Client: This site offers an exposed strand edge, greasy helical side chains and scattered charges. How can one binder satisfy backbone hydrogen bonds, nonpolar surface and ionic groups together?

The target is a PaaI family thioesterase from Sphingomonadales: MDRVRTYGHGGALGISYVDHGPDWCMLSLPYDDRLVAGRDGVLASGPIVSLMDMATSLSLWVKLGRFRPQATLDLRIDYLRPARPGAAIVGRGECYGITRSVGFTRGIAHDGDPGDPVAHVSATFMFTDAG

The starting minibinder has 94 residues: SRAALLALPDGETAPVMVNFGPELEFFEIEGARTLLEALEDLRDVLRREYGVDVRIDREALERDPRKVVLEGVDRRTGERMPVTVPFLNSYLNR

Predicted complex (target, then binder):
Amino acid sequence: MDRVRTYGHGGALGISYVDHGPDWCMLSLPYDDRLVAGRDGVLASGPIVSLMDMATSLSLWVKLGRFRPQATLDLRIDYLRPARPGAAIVGRGECYGITRSVGFTRGIAHDGDPGDPVAHVSATFMFTDAG
Amino acid sequence: SRAALLALPDGETAPVMVNFGPELEFFEIEGARTLLEALEDLRDVLRREYGVDVRIDREALERDPRKVVLEGVDRRTGERMPVTVPFLNSYLNR
């Protein structure tokens, strides 16, 4: 019996792992011409949403010290400015609270300087298992 | 002996996240096995499905099972790549 199966998701956007700590996770979305909105080289917002949904949800995994299946209840992104053309985007998500059935997270997206973010993110997730 | 067991109930599966070169993939592993057995199964899948040969540093793993050391080589190009399983330790603490 094959003891390992592909769980199902994709690297379709090319998102890669950067690092994590006790309650946070960082991922990177590489620059890709196919993800550009319009002709000015600025990345479309959809890939940034995907980056941040994954980074904030993974912060719950590290905070809990175990995986729990979950669904996004809410994900809000405040875009501060367009990302610089050609730059990769780093997303850092962190868990700041967990109840029995809900995880509370926040994050930033930046294009090289975390002190000058492209976006701020707030996300909540509902754990879909019995706990 | 020194084989670390995954804290995953019999008959259950759980995801692991594997980063290898430019790829990030999730795989399911089955419970009731050692860490080394799970890593060997992941190695076999990476070779079969992605053409990446993975070397497991068994000596490092025996010294500290929380410090998994892996190295990958693209079989097509011969290029070396890091291979990490960042959250695997989350299954060792239960």
């Amino acid at each position: 019996m094959d003891r390992v199966r592909t769980y199902g998701h994709g690297g379709a956007l090319g998102i890669s792992y950067v690092d994590h700590g006790p309650d946070w996770c960082m991922l990177s979305l590489p620059y890709d011409d196919r993800l550009v909105a319009g002709r000015d080289g600025v990345l479309a917002s959809g890939p940034i949403v995907s980056l941040m949904d994954m980074a904030t949800s993974l912060s719950l995994w590290v905070k809990l010290g175990r995986f729990r299946p979950q669904a996004t209840l809410d994900l809000r992104i405040d875009y501060l400015r367009p990302a610089r053309p050609g730059a990769a985007i780093v997303g850092r998500g962190e868990c700041y609270g967990i109840t029995r059935s809900v995880g509370f997270t926040r994050g930033i997206a930046h294009d090289g300087d975390p002190g000058d973010p492209v976006a701020h993110v707030s996300a909540t997730f509902m754990f879909t298992d019995a706990g | 002996s020194r084989a670390a067991l995954l804290a995953l109930p019999d008959g259950e599966t759980a995801p692991v996240m594997v980063n290898f070169g430019p790829e990030l993939e999730f795989f399911e592993i089955e419970g009731a096995r050692t860490l080394l057995e799970a890593l060997e199964d992941l190695r076999d899948v990476l070779r079969r499905e992605y053409g990446v040969d993975v070397r497991i540093d068994r000596e490092a793993l025996e010294r500290d099972p929380r410090k998994v050391v892996l190295e990958g080589v693209d079989r097509r190009t011969g290029e070396r790549m890091p291979v990490t399983v960042p959250f695997l330790n989350s299954y060792l603490n239960r």

Consultant: It begins by pairing its second strand with the target backbone at R3, R5 and Y7, while its other strands cover the target's Y17, L58 and W61. All structures and outcomes here are computed rather than measured, with each effect coming from a comparison of predicted interfaces.

Client: What does L24E+E28P do to the binder?

Consultant: The modelled interface deteriorates sharply, leaving no reliable pose. In the starting design, L24 rests on target I15, S16 and Y17, and E28 pairs with the backbone of target R5. Glutamate brings charge to a partly greasy spot, and proline lacks the amide hydrogen used in strand pairing. Either could be responsible.

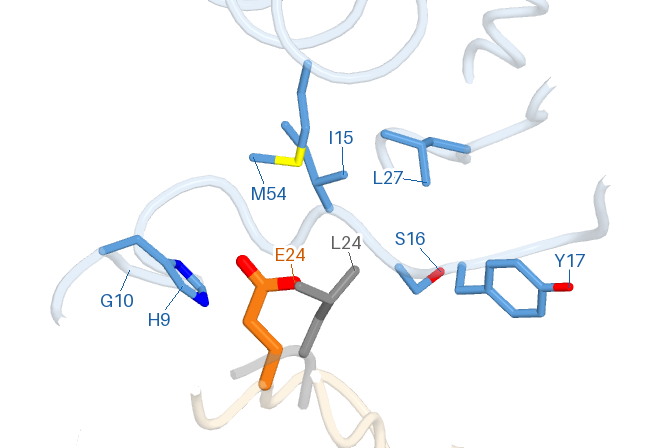
L24E overlaid on the earlier pose near target I15, S16 and Y17, with the old side chain gray, the new one orange and target residues blue. Dashes in these pictures mark polar contacts in a single prediction; the text goes by what most predictions agree on, which may be fewer bonds.

Client: And L24T?

Consultant: It is computed to be about neutral. Threonine gives up target I15, keeps S16 and hydrogen-bonds to the backbone of Y17, perhaps offsetting the lost packing. The starting design stays.

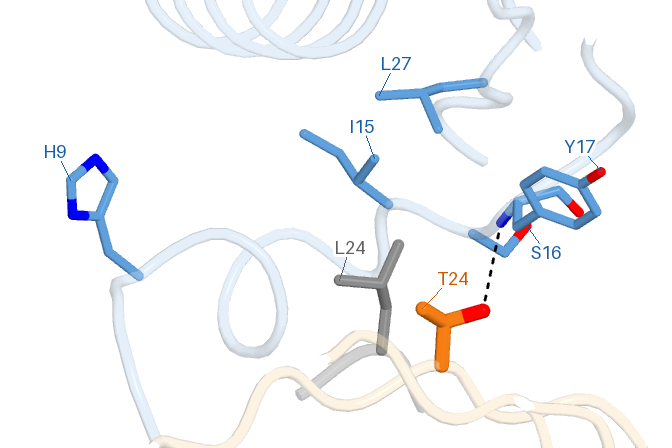
L24T beside target I15, S16 and Y17.

Client: How about L24K?

Consultant: That is computed to be strongly unfavorable. No dependable pose emerges, but I infer that a long, charged side chain fits poorly where leucine meets target I15.

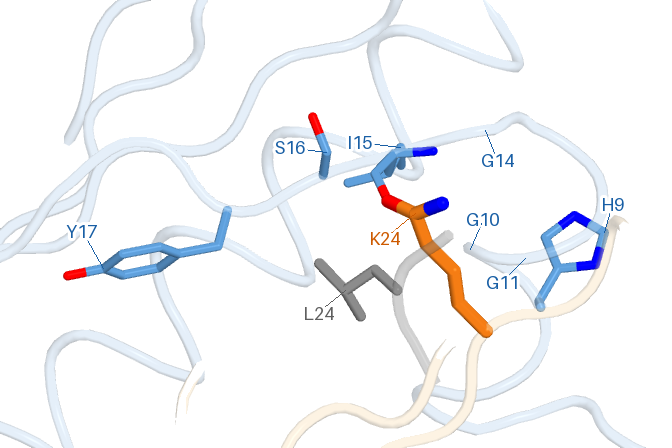
L24K near target G10, I15 and Y17.

Client: What happens with F27Y+L88F?

Consultant: The modelled interface improves greatly, and this mutant becomes the best design so far. Binder L88 has no lasting contact, whereas F88 reaches target H20, W61, V62 and F67, a largely aromatic patch that plausibly suits a ring. Binder Y27 keeps target V4 and T6 but releases R5. The pose also shifts, pairing binder L24 with the backbone of target G10. Neither mutation can take the credit alone.

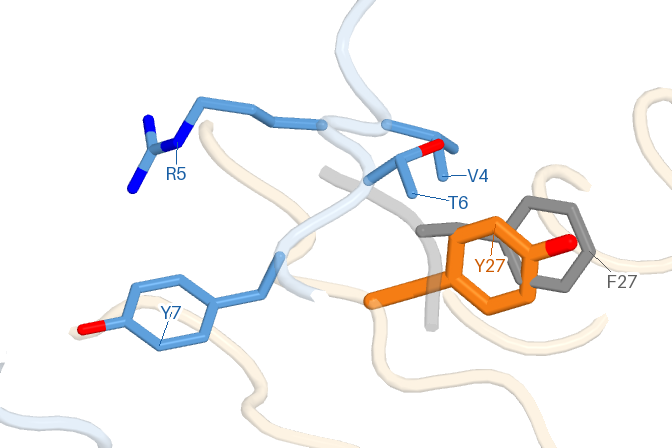
F27Y against target V4, R5, T6 and Y7.

Client: From there, P15F+Y27F?

Consultant: The pair is computed to be very unfavorable, and the placement becomes uncertain. Binder P15 normally nestles against target R66 and F67, where a larger ring may not fit. Y27F merely restores the starting residue, so I suspect P15F, without proof.

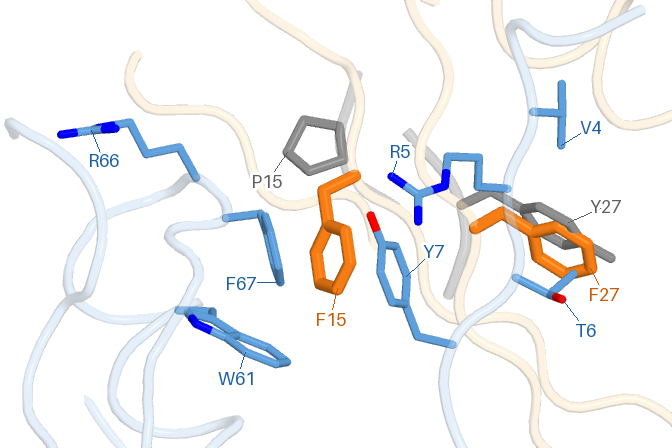
Y27F and P15F with target V4, T6, R66 and F67.

Client: What of M17K+F88W?

Consultant: Here the modelled interface deteriorates severely, with no trustworthy pose. Lysine puts charge where binder M17 touches target Y17 and L58, and tryptophan may overfill the patch around target W61. Their effects cannot be separated.

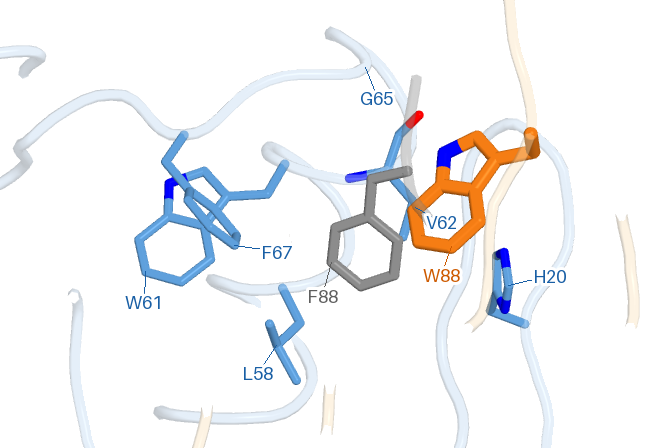
F88W overlaid on the earlier pose, among target H20, W61, V62 and F67.

Client: How does E25I+F26D fare?

Consultant: It is computed to be highly unfavorable. Binder F26 pairs with the backbone of target Y7 and G8 and lays its ring on M54, L58 and W61. D26 pairs with target R5 instead, and binder I25 meets target V4, so the strand slips out of register. Losing the ring as an anchor could explain that, though isoleucine may contribute.

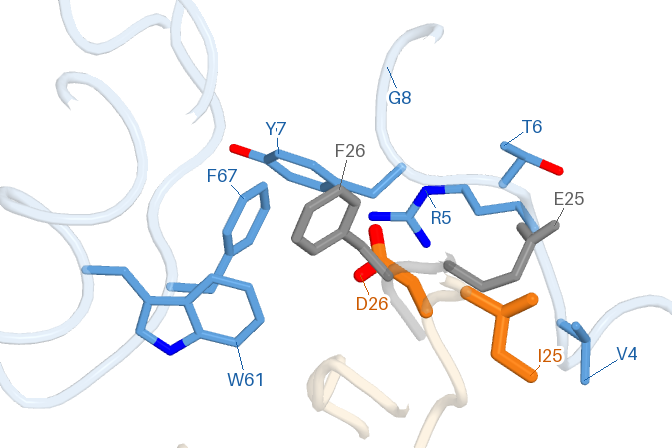
F26D and E25I with target V4, R5, Y7 and W61.

Client: And E28D?

Consultant: The modelled interface deteriorates a great deal. Aspartate keeps the backbone bond to target R5 but loses glutamate's salt bridge to it, and touches target Y7 instead of F67. The bridge from binder R48 to target D2 also disappears. The charge is unchanged, so reach seems to matter.

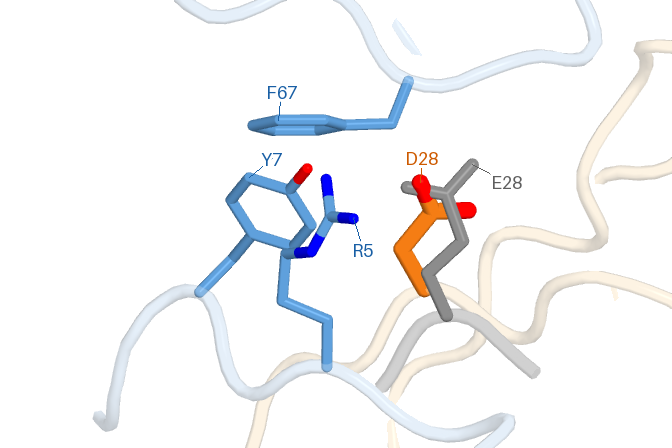
E28D beside target R5, Y7 and F67.

Client: What does L24H give?

Consultant: A heavily unfavorable prediction, without a settled pose. Binder L24 sits against target G10 and I15 in this design, and a rigid polar ring may suit that spot as poorly as lysine does.

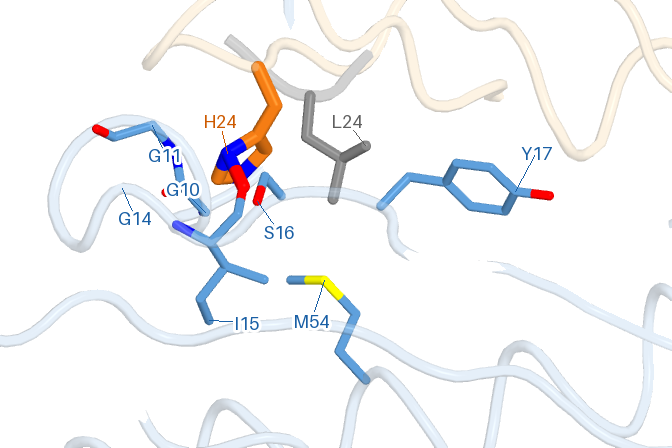
L24H near target G10, I15 and Y17.

Client: How does E28V compare?

Consultant: It is computed to be unfavorable, though less so than aspartate. Valine also forfeits the salt bridge to target R5, but keeps the backbone bond and touches both Y7 and F67. That packing may soften the loss.

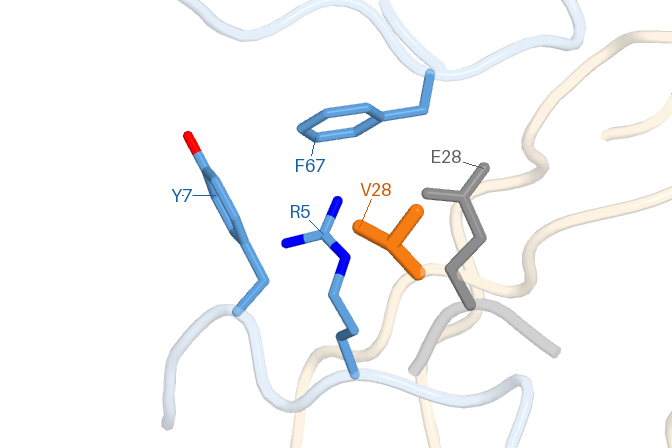
E28V beside target R5, Y7 and F67.

Client: And E28R+L42M?

Consultant: With these, the modelled interface deteriorates steeply. Binder R28 only grazes target R5, losing both the backbone bond and the salt bridge, plausibly through like-charge repulsion. Binder position 42 makes no consistent contact before or after, although an indirect effect remains possible.

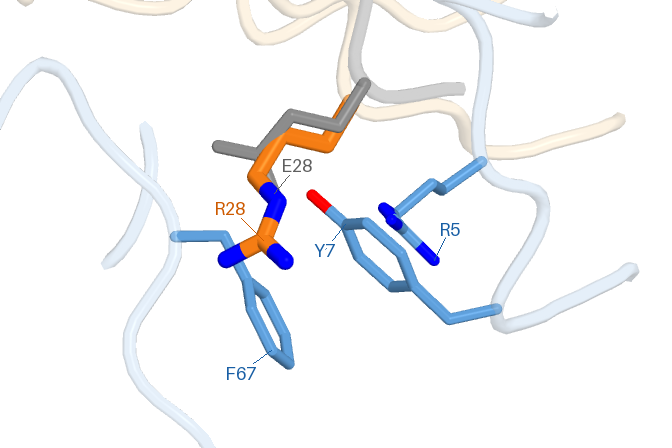
E28R near target R5, Y7 and F67.

Client: What about P22G?

Consultant: It is computed to be strongly unfavorable, and no reliable pose remains. Binder P22 hardly meets target G14, so contacts don't explain this. Proline may stiffen the loop leading into the pairing strand.

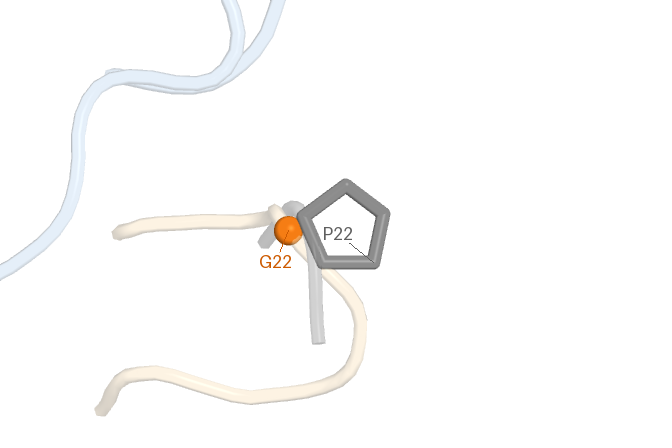
P22G in the binder, with no target residue close enough to draw.

Client: And P86G?

Consultant: This one is computed to be favorable, and it joins F27Y+L88F in the best design so far. Glycine gives up proline's packing on target Y17, but binder M17 gains target H20 and C25. Binder K67 trades a salt bridge with target D19 for a hydrogen bond to the backbone of V18. Removing the ring may let its neighbors settle closer.

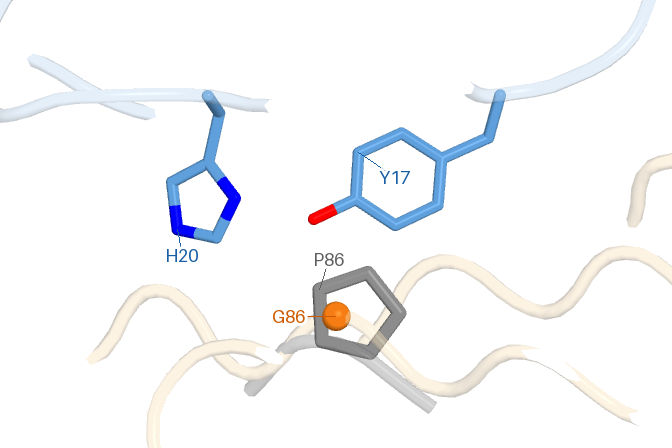
P86G near target Y17 and H20.

Client: What does A32S do on that background?

Consultant: The modelled interface deteriorates. Binder A32 only brushes target R3, and serine holds no contact. Binder G31 loses its hydrogen bond to target R3, and binder M17 loses target H20 and C25, despite gains elsewhere. A rearranged loop is a possible cause.

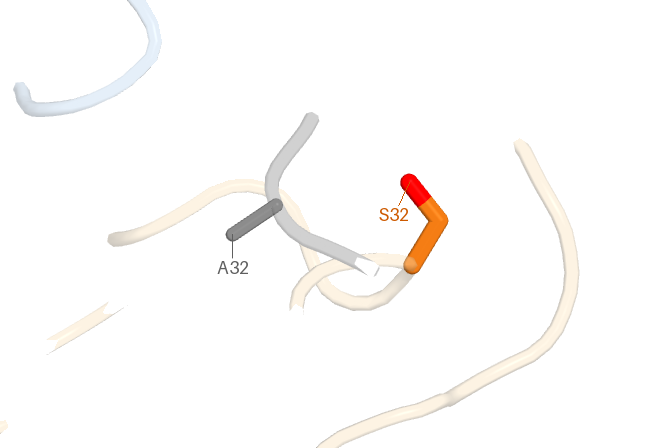
A32S with the earlier binder overlaid on the new pose and no target residue close enough to draw.

Client: How about L24S+R66L?

Consultant: Together they are computed to be very unfavorable. Binder S24 hydrogen-bonds to the backbone of target I15 but loses the pairing with G10. Binder R66 has a salt bridge to target D19 and a hydrogen bond to the backbone of H20, while leucine only leans on H20. Either loss could matter.

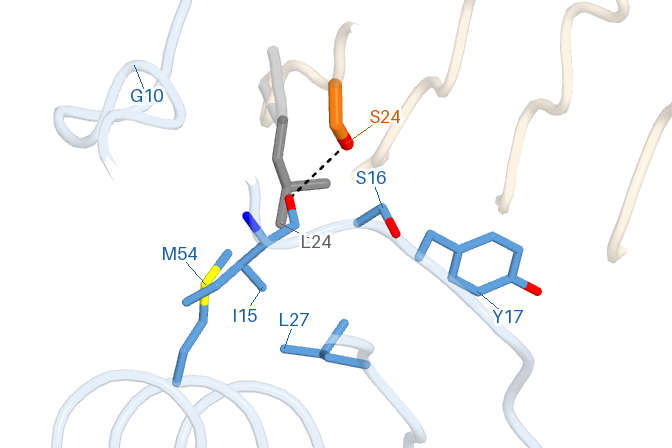
L24S near target G10, I15 and S16.

Client: What comes of F26E+R66D?

Consultant: The modelled interface deteriorates drastically. Binder E26 loses the strand pairing and the packing on target M54 and L58, while binder D66 replaces the partner of target D19 with a like charge. Both look costly, but neither is isolated.

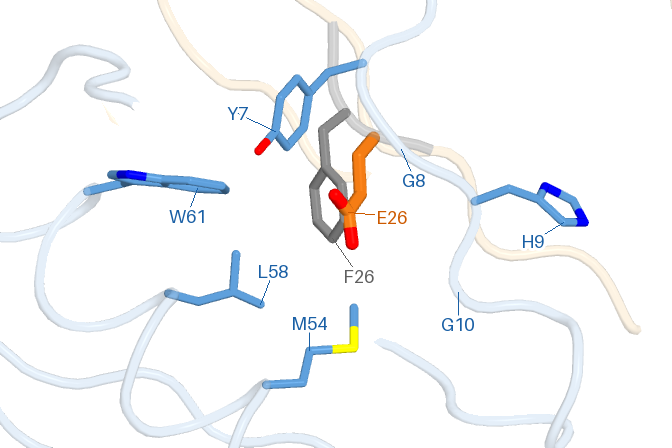
F26E with target Y7, G8, M54 and L58.

Client: And F88P?

Consultant: It is computed to be severely unfavorable. Binder F88 spans target H20, W61, V62, G65, R66 and F67, whereas proline scarcely reaches H20. Binder S90 also loses its hydrogen bond to the backbone of target L64. The ring appears important, although proline may distort the strand too.

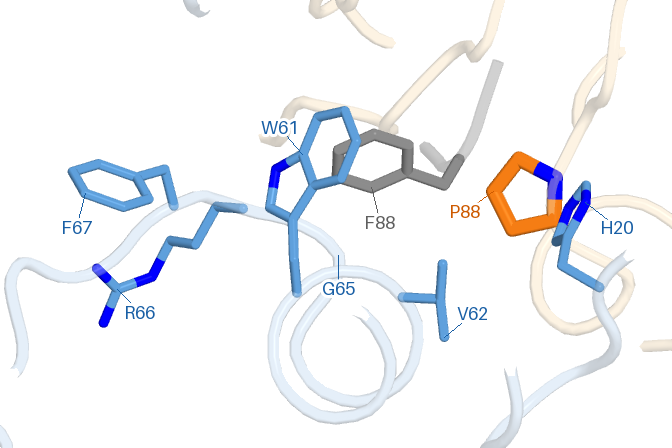
F88P near target H20, W61, V62 and F67.

Client: Which design is best overall?

Consultant: The one carrying F27Y+P86G+L88F. Its modelled interface improves greatly on the start and is confidently predicted, though real binding is unknown.

Its sequence is: SRAALLALPDGETAPVMVNFGPELEFYEIEGARTLLEALEDLRDVLRREYGVDVRIDREALERDPRKVVLEGVDRRTGERMPVTVGFFNSYLNR

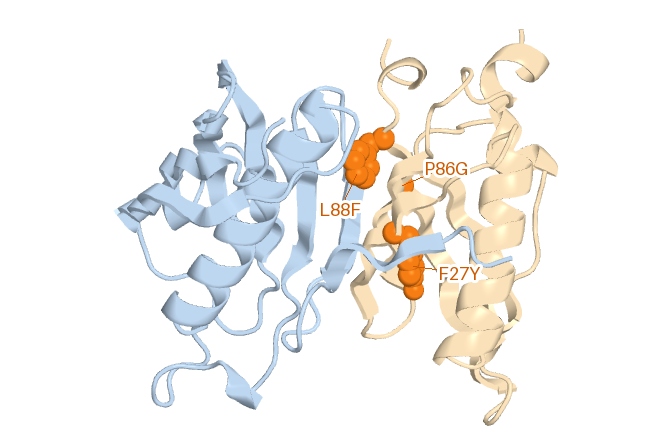
The whole final complex, with the target pale blue, the binder pale orange and side chains differing from the start as orange spheres.

Client: So what does this target want from a binder?

Consultant: The predictions favor a strand paired along target R3 to G10, with phenylalanine at binder 26 covering target M54 and L58, and another at binder 88 against target H20, W61, V62 and F67. Leucine suits binder 24, where threonine is tolerated in the starting design. Glutamate does best among the residues tried at binder 28, although in the final model binder E30 supplies the salt bridge to target R5.

The favored binder also keeps P22 and A32 and has glycine at 86. Its P15, M17, Y27 and R66, the last paired with target D19, are worth retaining on less certain evidence, since they change only alongside other mutations. The predictions argue against lysine or histidine at binder 24, aspartate or valine at 28 and proline at 88, and more tentatively against acids at 26 and arginine at 28.